# Designing a nanobody against a bacterial phosphotransferase IIA component

The nanobody covers a helical surface of the lichenan-specific phosphotransferase enzyme IIA component, where exposed hydrophobic side chains lie among acidic and polar ones. All structures and binding outcomes here come from computer prediction, not measurement.

Target sequence: MEELEMQIMNIIVNAGDCKNHAYEALKKAKEKKYEEAEKEMELAEDAIARAHDYQTAMIQKEASGEKVEFSVLFVHAQDHLMTTMSEKNLIQEIIELRKSINC

Starting nanobody: DVQLVESGGGLVQPGGSLRLSCAASESIPSDAWMAWYRQGPGEQRELVAVIFGNGRTIYADSVKGRFTISRDNAKNMVYLLMSNLRPEDTAVYYCNRIGYGPWGQGTQVTVSS

Modelled complex:
Amino acid sequence: MEELEMQIMNIIVNAGDCKNHAYEALKKAKEKKYEEAEKEMELAEDAIARAHDYQTAMIQKEASGEKVEFSVLFVHAQDHLMTTMSEKNLIQEIIELRKSINC
Amino acid sequence: DVQLVESGGGLVQPGGSLRLSCAASESIPSDAWMAWYRQGPGEQRELVAVIFGNGRTIYADSVKGRFTISRDNAKNMVYLLMSNLRPEDTAVYYCNRIGYGPWGQGTQVTVSS
């Protein structure tokens, strides 16, 4: 039970880390520090990959016939993951737009 | 934004105890989820302990029974009481609100004989 909650929390934590790096990248892009923005986006990609690894582990358990207890905490973690992925992708597009406008 | 400053680290022998503190620059929402993390040499930052808004706590298996996270909302403080410390607990410890950044400088804990 507590181990499952820690796994779910790791989805949230890594999604949050991704969001933090993505918004830091946007901040750097607003300052026209595009190389630093790229490095921050790289860190964001690393973080979301870790969040996906935790999610994949839970999916593998269910696919193997193991019962994964439904919980509000798990739903909350999926919300964090999904919204963070969307925000990261949009930020990436915004950064590319800023680069093309400031050429 | 809220700034978080970690303190209380140091050099301690195996079996020893330390109490880490995390001071927030502003009031932390009473329902915010706060956590302690650690990062050992050459390792990824890992989640160690979480305290939920209702005061419930959860811990990584590696520290369960030895570490206690707590908070004092009136003082804008989060604490980590570490007991029975082991060499593998050596790391830089960070405090943060779950899902938010940026990270503080952390506080170094070194467990060595």
């Amino acid at each position: 039970m507590e181990e499952l909650e820690m796994q779910i929390m790791n989805i949230i934590v890594n999604a949050g880390d991704c969001k933090n790096h993505a918004y830091e990248a946007l901040k750097k892009a607003k300052e026209k520090k595009y190389e630093e923005a790229e490095k921050e986006m790289e860190l964001a990609e690393d973080a979301i990959a870790r969040a996906h690894d935790y999610q994949t582990a839970m999916i593998q358990k269910e696919a193997s016939g193991e019962k994964v207890e439904f919980s509000v905490l798990f739903v909350h973690a999926q919300d964090h993951l999904m919204t963070t992925m969307s925000e990261k992708n949009l930020i990436q597009e915004i950064i590319e737009l800023r680069k093309s406008i400031n050429c | 934004d809220v700034q978080l400053v970690e303190s209380g680290g140091g050099l301690v022998q195996p079996g020893g105890s330390l109490r880490l503190s995390c001071a927030a620059s502003e009031s932390i929402p009473s329902d915010a989820w706060m956590a302690w993390y650690r990062q050992g040499p050459g390792e990824q930052r890992e989640l160690v302990a979480v305290i939920f808004g209702n005061g419930r706590t959860i811990y990584a298996d590696s520290v369960k029974g030895r570490f206690t996270i707590s908070r004092d909302n009136a003082k804008n403080m989060v604490y980590l009481l570490m007991s029975n410390l082991r060499p593998e607990d050596t790391a830089v410890y960070y405090c943060n609100r779950i899902g938010y950044g940026p990270w503080g400088q952390g506080t170094q804990v070194t467990v060595s004989s």

Numbering is sequential along each chain, with no antibody scheme. Initially, binder W33, Y37, L47, F52 and I98 cover the hydrophobic patch around target M9, while binder R56 and K64 pair with target E5 and E2, respectively. Each trial mutates the reference, the best nanobody so far, in its binding loops (CDRs).

## Trial 1

What do W33Y in CDR1, R56P in CDR2 and P102A in CDR3 do together?

Result: Predicted binding is greatly reduced, and the reference stays. Binder W33 originally rests on target M9 and L73, R56 forms a salt bridge with target E5, and P102 grazes target N20. Proline cannot replace that charge, but the variant has no reliable placement and no single mutation can be blamed.

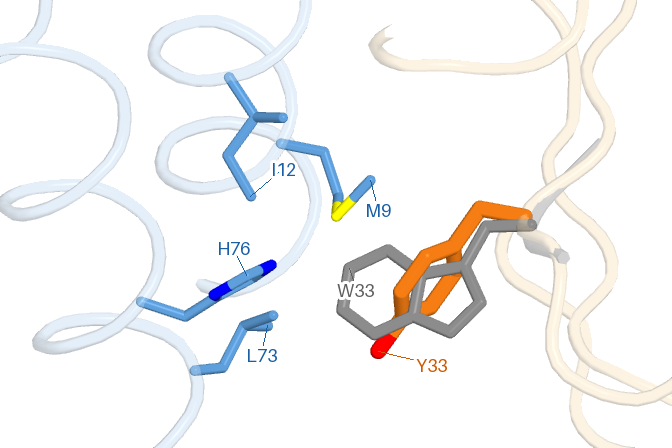
W33Y overlaid on the reference pose, with the old side chain gray, the new one orange and target M9, I12, L73 and H76 blue. Only one of the repeated predictions is pictured each time, with dashes for its possible hydrogen bonds; the discussion ignores those that don't recur across predictions.

## Trial 2

How does CDR2 respond to F52L, R56Q and Y59H?

Result: Predicted affinity decreases sharply, so the set is dropped. In the reference, F52 lies against target M9, R56 pairs with target E5, and the Y59 backbone hydrogen-bonds to target E2. The variant's position is uncertain; losing the F52 ring or the R56 charge could contribute.

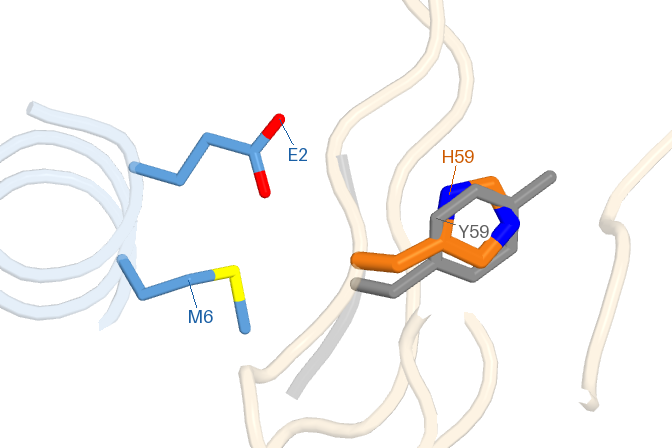
Y59H beside target E2 and M6.

## Trial 3

What follows from G101D in CDR3?

Result: Predicted binding is essentially unchanged, and glycine stays. Where glycine hardly reaches target N20, aspartate rests against it and forms a hydrogen bond. Binder W103 loses its hydrogen bond to target D17, which may cancel the gain.

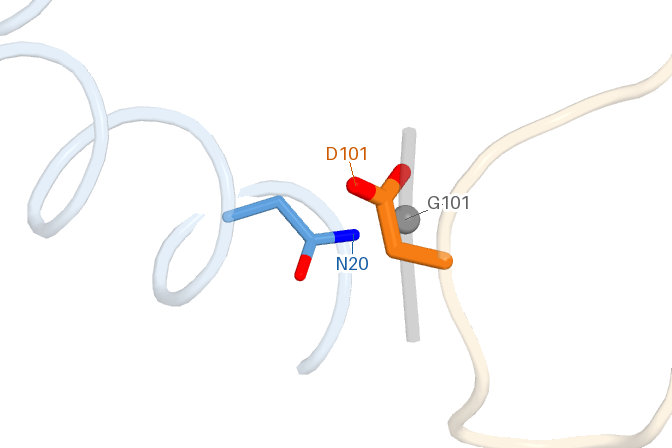
G101D beside target N20.

## Trial 4

What is the effect of Y59R in CDR2?

Result: Predicted binding is improved, making this the new reference. Arginine keeps the backbone hydrogen bond to target E2 and adds a salt bridge with it. A positive charge plausibly suits this acidic end of the helix, although binder W103 loses its bond to target D17.

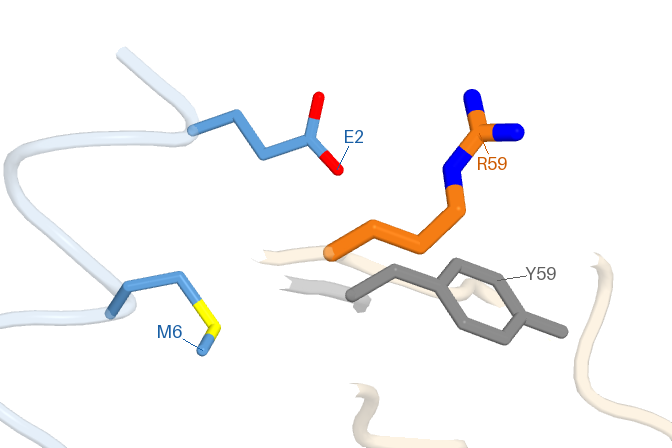
Y59R with target E2 and M6.

## Trial 5

How do I58M and R59N in CDR2 combine with Y100D in CDR3?

Result: Predicted affinity decreases steeply, and none is kept. Beforehand, I58 contacts target E2, E5 and M6, R59 bonds to target E2, and Y100 skims target N20. The variant cannot be placed reliably. Removing a positive charge while adding a negative one may be costly against an acidic surface.

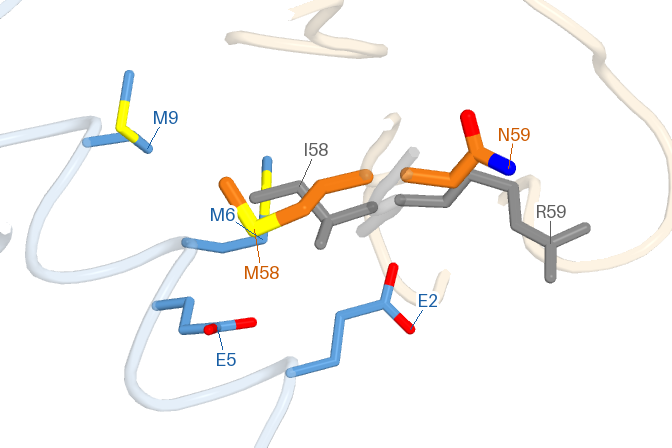
I58M and R59N with target E2, E5, M6 and M9.

## Trial 6

What happens with R59W in CDR2 plus I98Y and G99A in CDR3?

Result: Predicted binding is reduced, so the reference stands. Tryptophan gives up both bonds to target E2 and only brushes M6. Binder position 98 shifts from target M9 to I12. Glycine 99 scarcely meets target G16, whereas alanine contacts target V13 and makes a backbone hydrogen bond to N20. The losses at E2 may outweigh these additions.

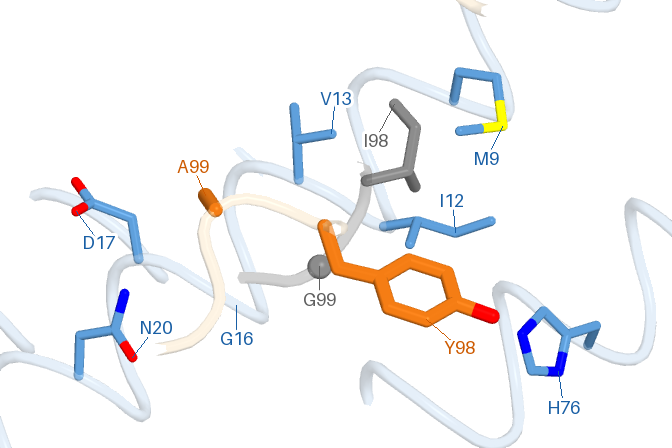
I98Y and G99A with target M9, I12, V13, G16, D17, N20 and H76.

## Trial 7

What does G101S do in CDR3?

Result: Predicted affinity stays about level, and serine is not adopted. It turns a glancing contact with target N20 into a closer one, while binder V50 loses contact with target M9. Simply touching N20 appears to offer little.

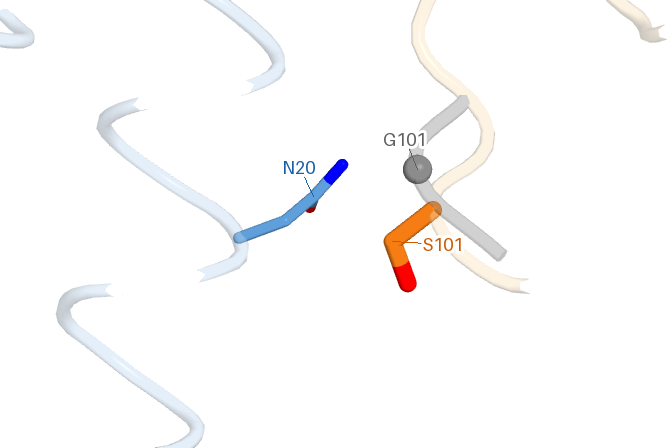
G101S next to target N20.

## Trial 8

How does the design fare with R56L in CDR2?

Result: Predicted binding is greatly reduced, and arginine stays. Leucine cannot form the salt bridge with target E5, and no dependable binding arrangement emerges. This isolated mutation shows that position 56 matters to the prediction, probably through its charge, and may partly explain trials 1 and 2.

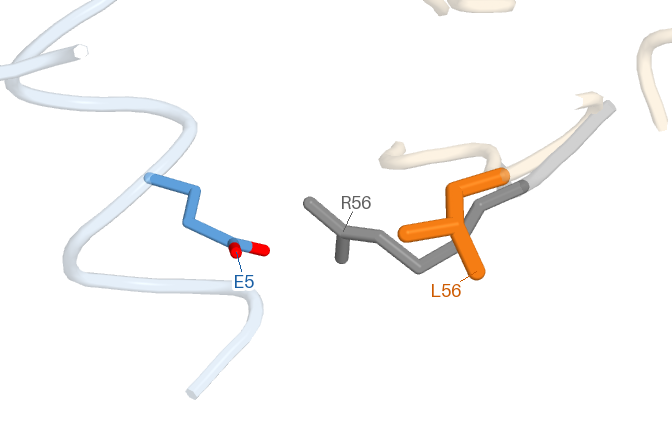
R56L next to target E5.

## Trial 9

What comes of P29A in CDR1, I58N in CDR2 and Y100K in CDR3?

Result: Predicted affinity increases, and all three enter the reference. Isoleucine 58 merely lies against target E2, E5 and M6; asparagine keeps the M6 contact and hydrogen-bonds to E5. Binder F52 also gains contact with E5, while R59 loses its backbone bond to E2. Binder position 29 stays off the target, and 100 still only grazes target N20. The new hydrogen bond is a plausible cause, but is not isolated.

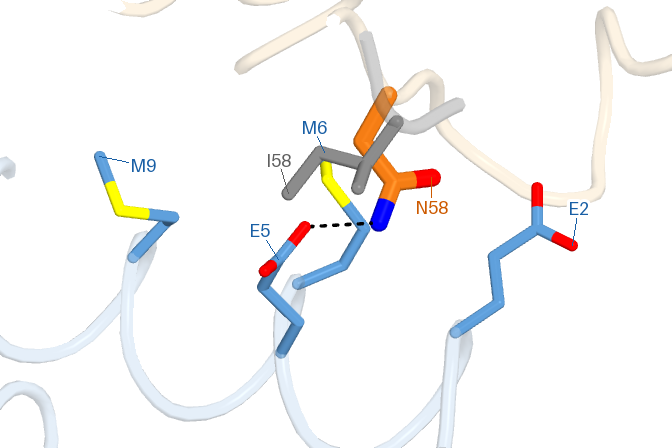
I58N among target E2, E5, M6 and M9.

## Trial 10

What do F52Y, R56K and R59H change in CDR2?

Result: Predicted binding is strongly reduced, leaving the reference in place. Tyrosine keeps the contacts with target E5 and M9 and adds a hydrogen bond to E5, and lysine preserves the E5 salt bridge. Histidine brushes target M6, as R59 does in this reference. These contacts do not explain the drop.

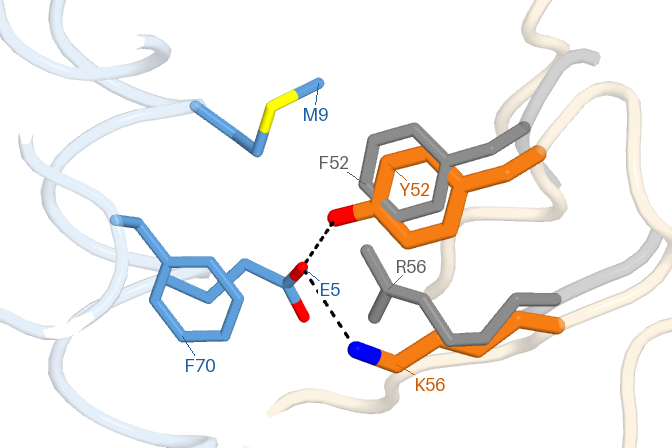
F52Y and R56K with target E5, M9 and F70.

## Trial 11

How does K100T in CDR3 affect the design?

Result: There is a large decrease in predicted affinity, so lysine stays. Both residues hardly touch target N20, and the contacts offer no explanation. Longer-range attraction between lysine and the acidic target is one possibility.

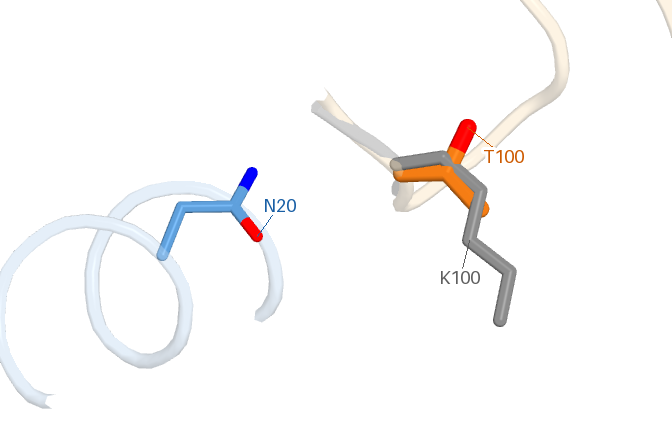
K100T near target N20.

## Trial 12

What happens when F52N and R59Y in CDR2 join G101S in CDR3?

Result: Predicted binding is reduced, and the set is discarded. Unlike phenylalanine, N52 makes no lasting contact with target E5 or M9, and binder W33 loses target L73. Position 59 still skims target M6, while S101 gains a hydrogen bond to target N20. That bond may be too little to offset the lost hydrophobic contact.

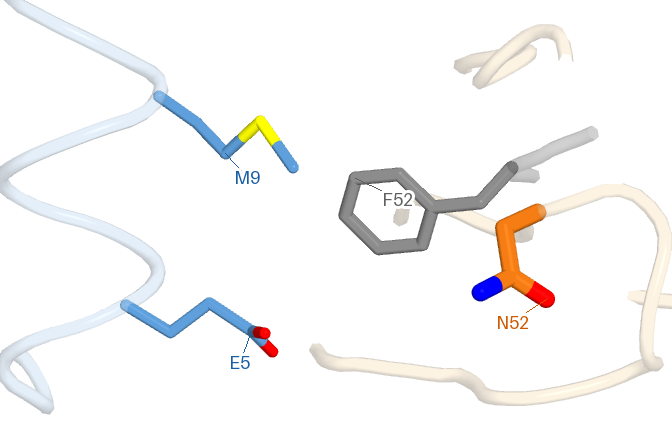
F52N with target E5 and M9.

## Trial 13

How do N58D in CDR2 and I98F and K100Y in CDR3 perform?

Result: Predicted affinity decreases sharply, and the reference holds. Previously, N58 hydrogen-bonds to target E5, I98 sits against target M9 and V13, and K100 grazes target N20. With no trustworthy placement for the variant, repulsion from E5, crowding by phenylalanine and loss of lysine's charge remain conjectures.

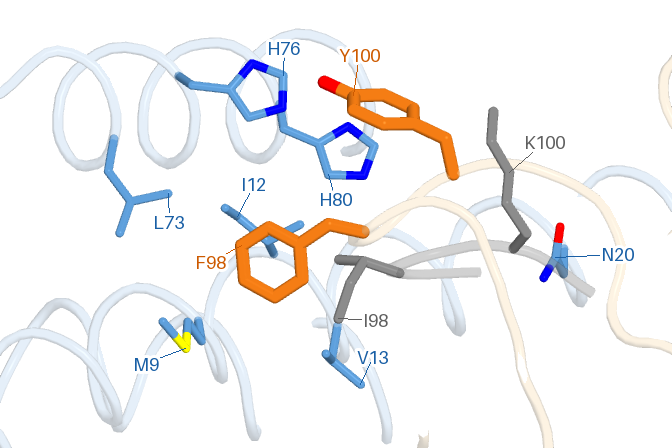
I98F and K100Y with target M9, I12, V13, N20, L73, H76 and H80.

## Trial 14

What follows from A29P in CDR1 with G99N and G101R in CDR3?

Result: Predicted binding is improved, and this becomes the reference. Both glycines make only faint contact. Now N99 lies against target I12 and hydrogen-bonds to its backbone, while R101 forms a salt bridge with target D17 and rests on N20. Position 29 remains off the target. The CDR3 gains probably outweigh the framework's lost contacts, from binder Q44 to target R50 and from binder L47 to target N10 and V13.

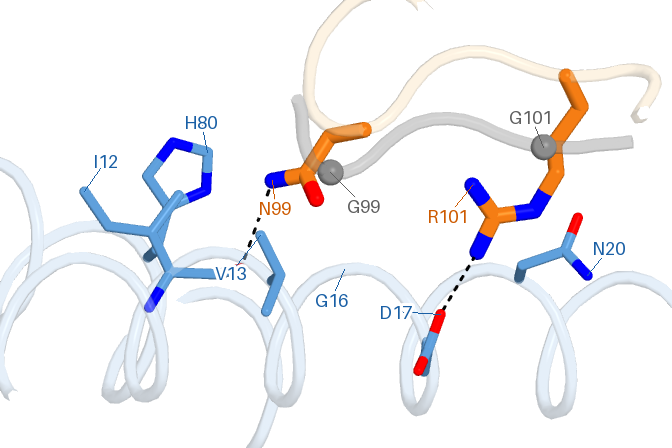
G99N and G101R with target I12, V13, G16, D17, N20 and H80.

## Trial 15

What is the effect of F52D in CDR2?

Result: Predicted affinity decreases, so phenylalanine stays. Its ring covers target E5 and M9, whereas aspartate finds no steady partner, although binder L47 regains target N10 and V13. As with asparagine in trial 12, a short polar side chain seems a poor cover for methionine.

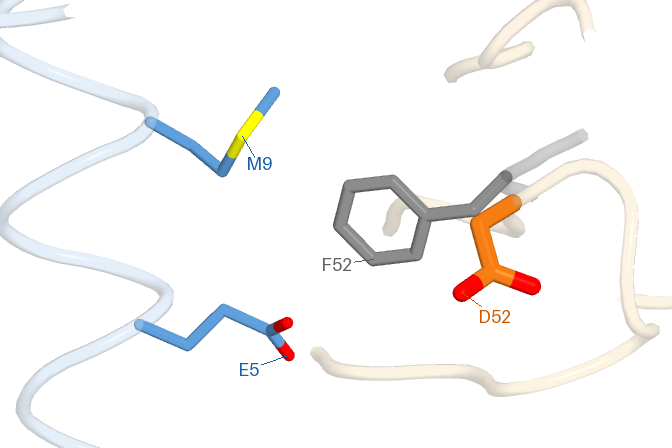
F52D with target E5 and M9.

## Trial 16

What do N58Q in CDR2 and I98V and R101D in CDR3 do together?

Result: Predicted binding is greatly reduced, and the reference is retained. Glutamine keeps the hydrogen bond to target E5 but loses the one N58 now makes to the E2 backbone. The smaller valine holds target M9 but loses V13. Aspartate gives up the salt bridge with target D17 and scarcely reaches N20. Since D101 is tolerated in place of glycine in trial 3, any cost there may reflect losing arginine.

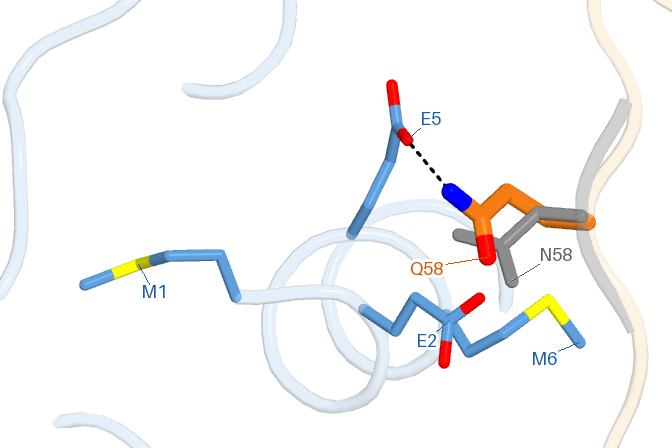
N58Q among target M1, E2, E5 and M6.

## What this target wants from a binder

The best design comes from trial 14 and carries I58N, Y59R, G99N, Y100K and G101R, with P29 restored. Its predicted binding is greatly improved over the start, and its modelled interface is moderately confident.

Final sequence: DVQLVESGGGLVQPGGSLRLSCAASESIPSDAWMAWYRQGPGEQRELVAVIFGNGRTNRADSVKGRFTISRDNAKNMVYLLMSNLRPEDTAVYYCNRINKRPWGQGTQVTVSS

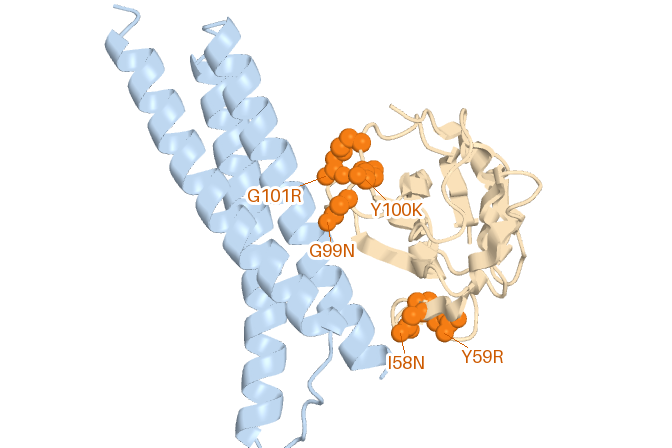
The final complex, with the target pale blue, the binder pale orange and side chains that differ from the start as orange spheres.

The predictions favor a hydrophobic center, with binder W33, L47, F52 and I98 surrounding target M9 and reaching M6, V13 and L73. Around it, they favor positive side chains facing acids: binder R56 with target E5, R59 and K64 with target E2, and R101 with target D17. Lysine is also preferred at binder position 100, despite little direct contact. Asparagines at 58 and 99 supply hydrogen bonds, although they and R101 are introduced only alongside other mutations.

The predictions argue against removing the charge at binder position 56 or 100 and against short polar residues at 52. Every combination replacing I98 also fares worse. An extra hydrogen bond to target N20 is not enough by itself, so the favored route is to add polar contacts while keeping the hydrophobic center and its flanking charges.